The surface covered by the binder was built mostly of β-strands, rich in aromatic and aliphatic side chains, and bordered by loops. It belonged to a bacterial glyoxalase/bleomycin resistance protein/dioxygenase, and the binder was a nanobody that met it with all three CDR loops and part of its framework.

Target sequence: MGSPFTTSGALSWHELTSNHCEDSITFYGEVFGWEFKTIHLGHGPYHIIENQGVAIGGITPNPCPKQTSHWTGYITVEDVDSVAIKAKSLGGELLYGPEDIPRVGRFCWIKDPQGAIIAAISYLKSAVDDDNKTV

Starting nanobody: QVQLQESGGGLVQPGGSLRLSCIASGRTSGIRFNGWFRQVPGKERTFVSGIDWFIDEIYYVNSVKGRFTISRDRAKNTVYLQMNSLKPEDTAVYYCAAVGPLFSGRYWGQGTQVTVSS

In silico complex, binder last:
Amino acid sequence: MGSPFTTSGALSWHELTSNHCEDSITFYGEVFGWEFKTIHLGHGPYHIIENQGVAIGGITPNPCPKQTSHWTGYITVEDVDSVAIKAKSLGGELLYGPEDIPRVGRFCWIKDPQGAIIAAISYLKSAVDDDNKTV
Amino acid sequence: QVQLQESGGGLVQPGGSLRLSCIASGRTSGIRFNGWFRQVPGKERTFVSGIDWFIDEIYYVNSVKGRFTISRDRAKNTVYLQMNSLKPEDTAVYYCAAVGPLFSGRYWGQGTQVTVSS
Repeated sequence: MGSPFTTSGALSWHELTSNHCEDSITFYGEVFGWEFKTIHLGHGPYHIIENQGVAIGGITPNPCPKQTSHWTGYITVEDVDSVAIKAKSLGGELLYGPEDIPRVGRFCWIKDPQGAIIAAISYLKSAVDDDNKTV
Repeated sequence: QVQLQESGGGLVQPGGSLRLSCIASGRTSGIRFNGWFRQVPGKERTFVSGIDWFIDEIYYVNSVKGRFTISRDRAKNTVYLQMNSLKPEDTAVYYCAAVGPLFSGRYWGQGTQVTVSS
């Protein structure tokens, strides 16, 4: 069984946009036994979620206090551009990208025809070899 | 990197209007959220209005609903806050913010003073 970062169709990254990141860290640390490592991106922190030493997602502050905290999933794909085209042809909407993330890979965000949001991402080989923890 | 610059602040009488602008430069693609916050001396920045471009949702703090309107001109990389029916309690430094998706940071402008004379 391959890594979720290289397995097409796998959920590989889960991002929580949280109204209270420290409370979320405490909650999910207690509920699931997750560990957290904070890195600094641009002008703010990003809390990487680790499960048994493997990075599985992140927690980022919600910029809008009126918006409910929420999770966004990232699906590993081989070719983000092809997925974006197919999603649009099936009634989906591109909310972002496809666009490169330096040192990580390429991704897009899709709204499906029912209004749900999911992301597609392809990882650079160097990012996968480093367990995709670095930004 | 994204750099934000606000303009449009000033002194206005109660009941008056101002239009704030926030021009974004640098890597402006991929901005998910644009927002306006305000700060009174000695207090923390508080949310005024924002728009999440991914879900097409616009938010206002209750005290400004019906008076303020947030909008964007994508061609000019500019976000606006139209402020009508201004009250003395709207006096503050107004900051624009931009936030991107996945691994993006948060960016703030330098602020622009709005003073509603009383």

All structures and binding changes described here were computational predictions, not experimental observations. Each step was compared with the parent sequence, meaning the best design up to that point. Residues are numbered sequentially along each chain, without an antibody numbering scheme.

The first step combined three binder mutations: Arg27 to Lys, Phe33 to Val and Tyr107 to Lys. Arg27 had only grazed the target, whereas Phe33 had rested on its Pro63 and Cys64, and Tyr107 on its His43. The variant greatly underperformed in silico and could not be placed reliably. Losing aromatic contacts was a plausible cause, though no single mutation could be blamed.

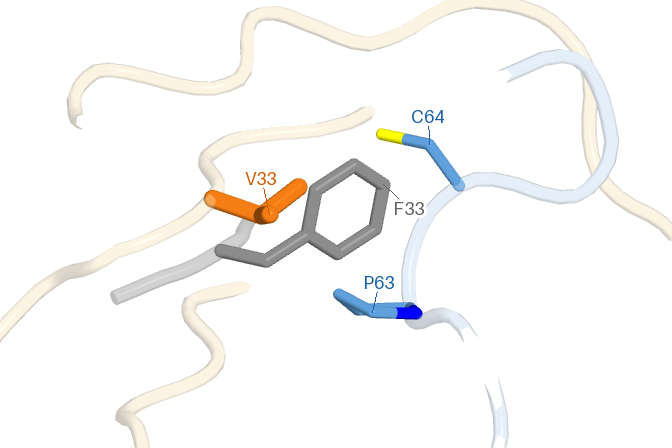
Phe33 to Val near target Pro63 and Cys64, with the old side chain gray, the new one orange and target residues blue. Throughout, dashed lines are the polar contacts of just the one model drawn; the description keeps to bonds found in a majority of the models.

In CDR1, Ser29 to Asp replaced a residue hydrogen-bonded to target Glu99. The predicted effect was negative. The aspartate merely brushed target Tyr96, and its charge was probably unwelcome near the glutamate.

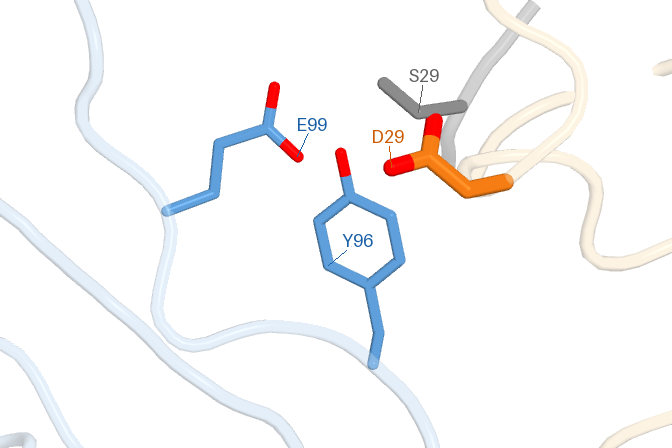
Ser29 to Asp, with target Tyr96 and Glu99.

Tyr59 to Asp, in CDR2, removed a ring that lay against target Cys64, Lys66 and Gln67. This was predicted to impair binding severely, and no dependable pose emerged. A short carboxylate presumably could not cover the loop as the ring had, even with a lysine nearby.

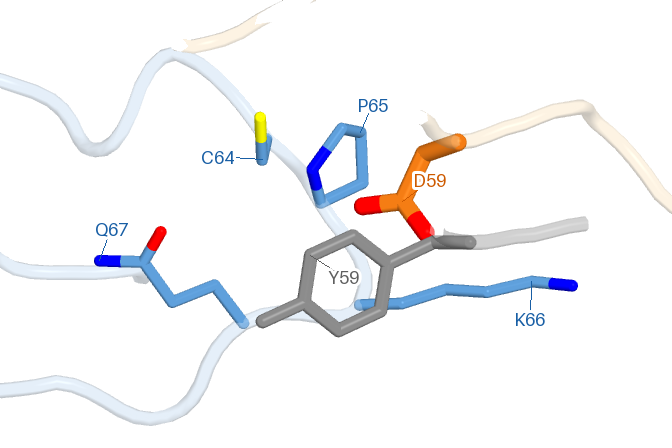
Tyr59 to Asp beside target Cys64, Pro65, Lys66 and Gln67.

Binder Asp52, which hydrogen-bonded to target Gln67, was then changed to Leu. The mutation was expected to reduce affinity sharply. The complex became uncertain, suggesting that this polar contact, which leucine cannot make, helped position CDR2.

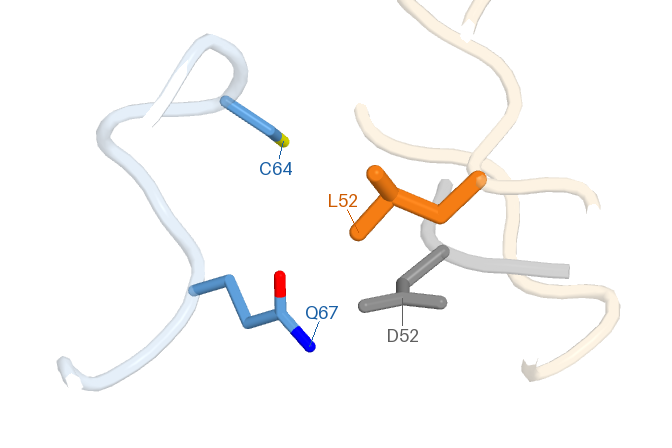
Asp52 to Leu, with target Cys64 and Gln67.

In CDR3, Phe103 to Met altered a residue nestled against target Trp13, Tyr46 and Val104. The variant outperformed the parent sequence in silico by a wide margin and took its place. Methionine touched target Trp13, Leu41 and Tyr46, while the backbones of binder Leu102 and Gly30 gained hydrogen bonds to target Glu15 and Tyr96, respectively. A flexible hydrophobic chain may have let the loop settle better, outweighing losses such as the bond from binder Ser29 to target Glu99.

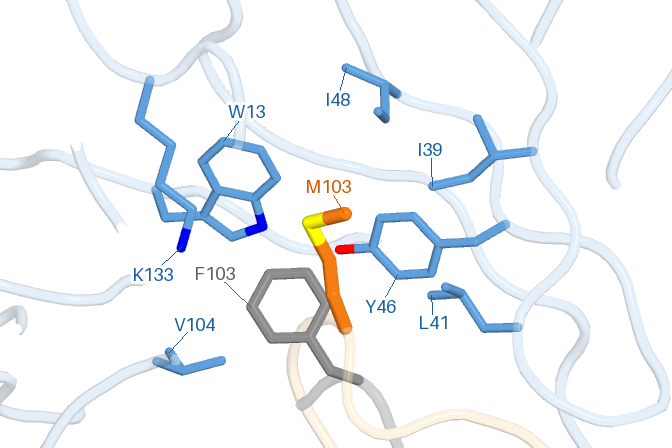
Phe103 to Met among target residues including Trp13, Leu41, Tyr46 and Val104.

The next step joined Gly30 to Trp, Met103 to Lys and Gly105 to Tyr. In the binder, Gly30 had bonded to target Tyr96, Met103 had occupied the hydrophobic patch, and Gly105 had skimmed target Leu41. The predicted effect was strongly negative. The nanobody shifted, with Trp30 on target Tyr96, Tyr105 on target Gly42, and Lys103 hydrogen-bonded to target Thr17 and His70. The lysine's charge or the bulk replacing either glycine could have been responsible.

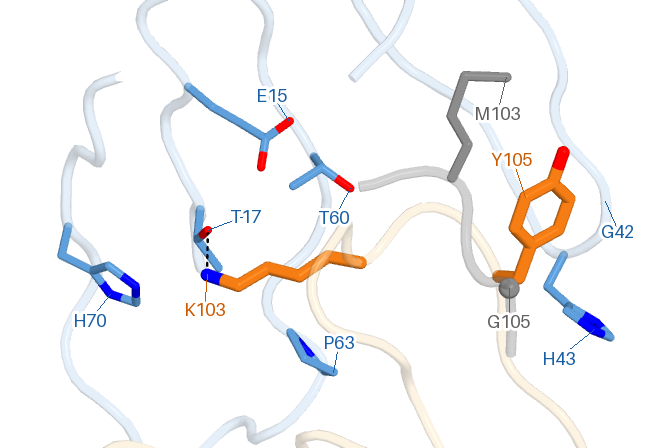
Met103 to Lys and Gly105 to Tyr near target Thr17, Gly42, Thr60 and His70, with the old binder overlaid on the new pose.

Binder Arg106 was changed to Thr. Its side chain had reached target Gly44 and Pro61, hydrogen-bonding to the latter's backbone, while its main chain paired with target Leu41 and His43. The mutation was predicted to impair binding. Threonine kept only the backbone bond to His43, and was probably too short to replace the arginine's side-chain contacts.

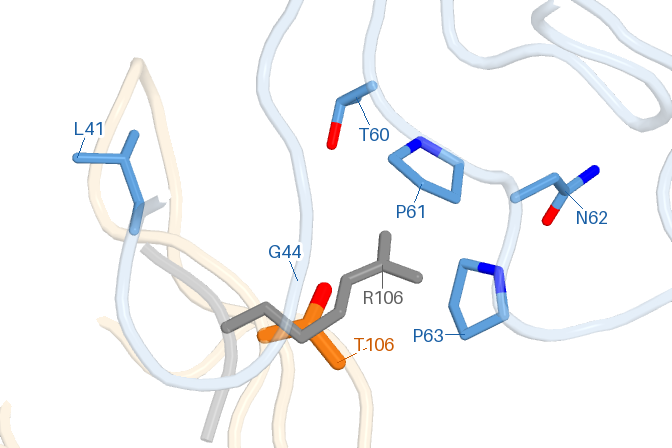
Arg106 to Thr, with target residues including Leu41, Gly44 and Pro61.

Val99 to His changed a CDR3 residue that leaned on target Pro63. This variant underperformed badly in silico. Histidine kept that contact and added a hydrogen bond to target Thr60, but binder Arg106 lost its backbone bond to target Leu41. The polar ring may have disturbed the seating of the loop.

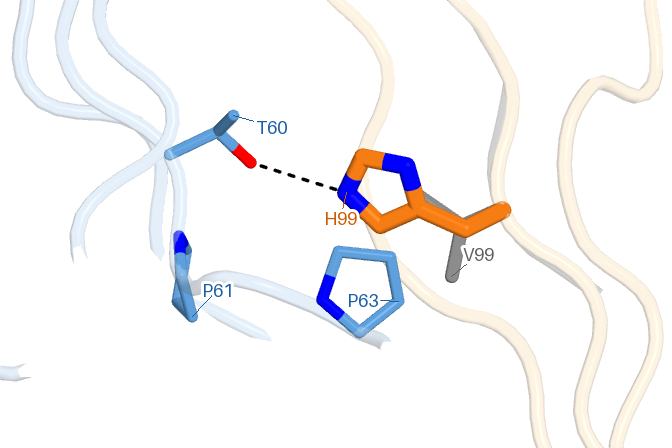
Val99 to His beside target Thr60, Pro61 and Pro63.

Binder Leu102, which touched target Trp13 and Tyr74 and bonded through its backbone to Glu15, was mutated to Glu. Affinity was expected to fall steeply. The pose moved, leaving the glutamate scarcely in contact with target Tyr96 and Phe107. Burying a charge among hydrophobic residues, near another carboxylate, was likely too costly.

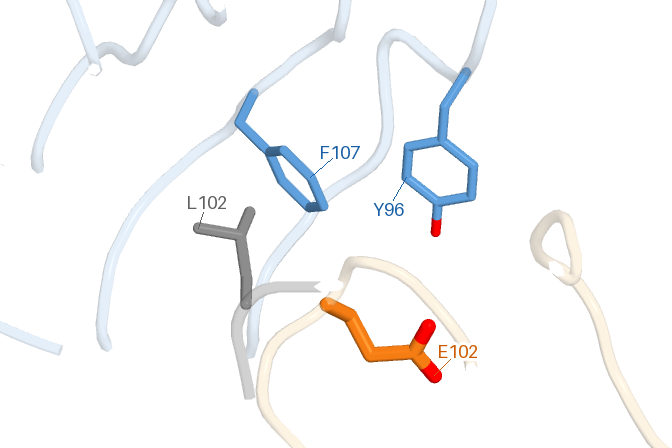
Leu102 to Glu near target Tyr96 and Phe107, with the old binder overlaid on the new pose.

Phe33 to Trp enlarged the CDR1 ring lying on target Pro63 and Cys64. It was predicted to improve binding and joined Met103 in the parent sequence. The partners stayed the same, so the contacts alone did not explain the gain, although the broader indole may have covered them more fully.

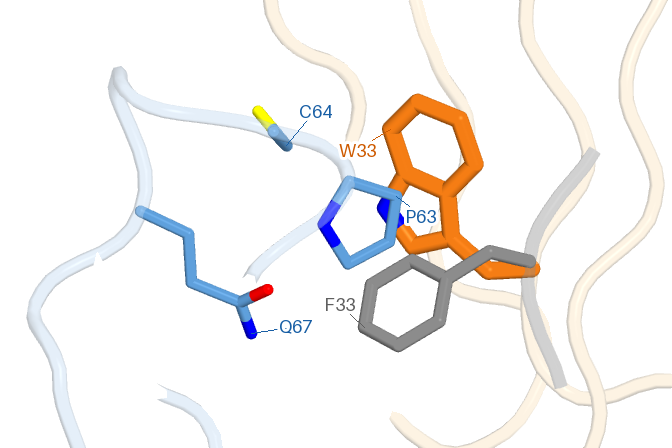
Phe33 to Trp, with target Pro63, Cys64 and Gln67.

Leu102 to Asp revisited the binder leucine, which now touched target Ile101 as well as Trp13 and Tyr74. The predicted effect was large and negative, and the binding geometry was left unresolved. As with glutamate, an acid appeared ill suited to this largely nonpolar site.

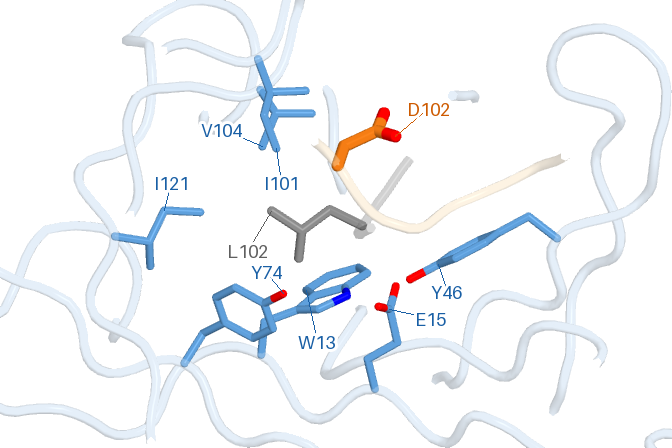
Leu102 to Asp, superimposed on the earlier pose, near target Trp13, Glu15, Tyr74 and Ile101.

Met103 to Gly deleted a binder side chain then in contact with target Leu41, Tyr46, Ile48 and Val135. The mutation was expected to reduce affinity greatly. Glycine hardly reached the target, and neighboring Leu102 lost contact with target Trp13, consistent with a hydrophobic patch that needed filling.

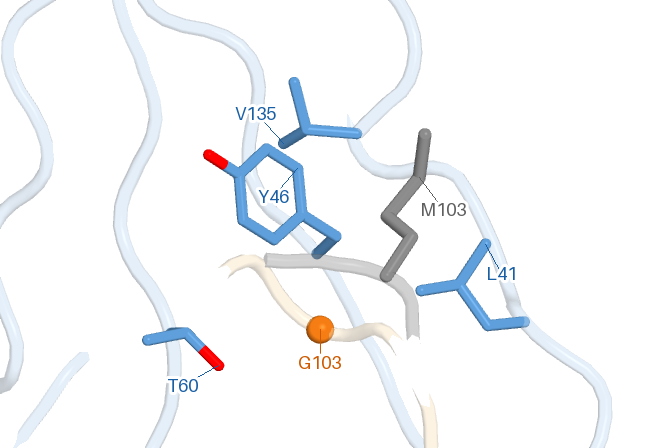
Met103 to Gly near target Leu41, Tyr46, Thr60 and Val135, with the old binder overlaid on the new pose.

In CDR2, Ile55 to Leu exchanged a residue only loosely associated with target Gln67, Leu95 and Ile117. Predicted binding was essentially unchanged, and the parent sequence was retained. Leucine met target Trp109, but the swap of similar side chains apparently mattered little.

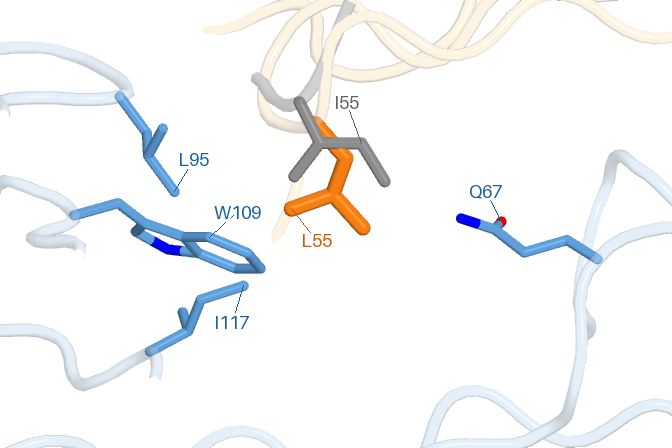
Ile55 to Leu, with target Gln67, Leu95, Trp109 and Ile117.

Another step combined Gly30 to Asp, Phe54 to Leu and Tyr107 to Asp in the binder. Gly30 had bonded to target Tyr96, Phe54 had sat against target Tyr96, Phe107 and Trp109, and Tyr107 had covered target Gly42 and His43. Together they were predicted to impair binding heavily, and no credible pose was found. Lost aromatic packing and added negative charge were both possible causes.

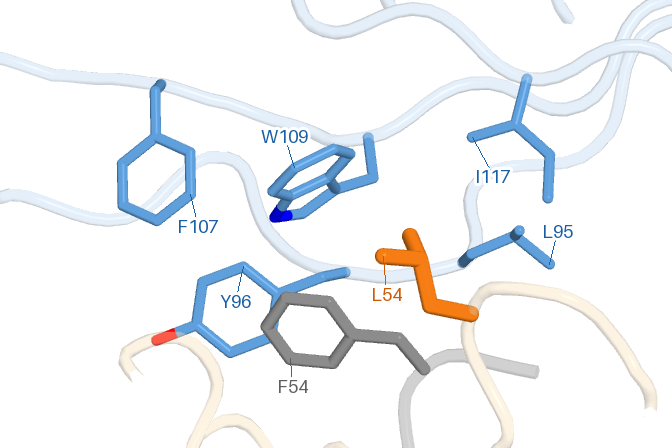
Phe54 to Leu among target residues including Tyr96, Phe107 and Trp109.

Val99 to Leu, Pro101 to Val and Arg106 to Thr then came together in CDR3. Val99 had touched target Pro63, Pro101 target Phe107, and Arg106 the target stretches around His43 and Pro61. The combination was expected to enhance affinity and was carried forward. Leu99 spanned target Thr60 and Pro63, Val101 stayed on target Phe107, and Thr106 kept backbone bonds to both target Leu41 and His43. Binder Ser29 and Gly30 also gained hydrogen bonds to target Asp100 and Glu99, respectively. Since Thr106 alone had underperformed in an earlier parent sequence, its cost was perhaps offset or removed here, but no one mutation could be credited.

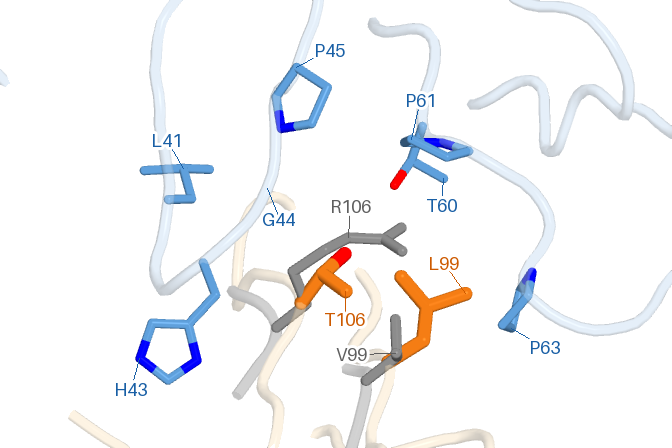
Arg106 to Thr and Val99 to Leu, with target residues including Leu41, His43, Thr60 and Pro63.

That design was the best overall. Carrying Trp33, Leu99, Val101, Met103 and Thr106, it far outperformed the starting nanobody in silico, and its interface was modelled with confidence.

Final nanobody: QVQLQESGGGLVQPGGSLRLSCIASGRTSGIRWNGWFRQVPGKERTFVSGIDWFIDEIYYVNSVKGRFTISRDRAKNTVYLQMNSLKPEDTAVYYCAALGVLMSGTYWGQGTQVTVSS

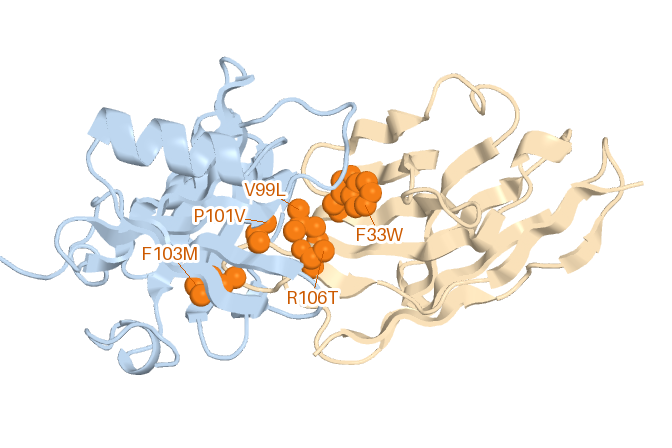
The final complex, with the target pale blue, the binder pale orange and side chains that differ from the start as orange spheres.

For this target, the predictions favored a hydrophobic CDR3 tip: leucine at binder position 102 against target Tyr74 and Ile101, and methionine at 103 against target Trp13, Leu41, Tyr46 and Ile48, both with backbone bonds to target Glu15. Along the target loop from Pro63 to Gln67, they favored aromatic rings at binder positions 33 and 59, preferably tryptophan at 33, and a hydrogen-bonding aspartate at 52. Less directly supported were aliphatic residues at binder 99 and 101, aromatics at 54 and 107, and backbone pairing between 106 and target Leu41 and His43. The binder substitutions to avoid, by these predictions, were acids at 29, 59 and 102, leucine at 52, histidine at 99, and glycine or possibly lysine at 103.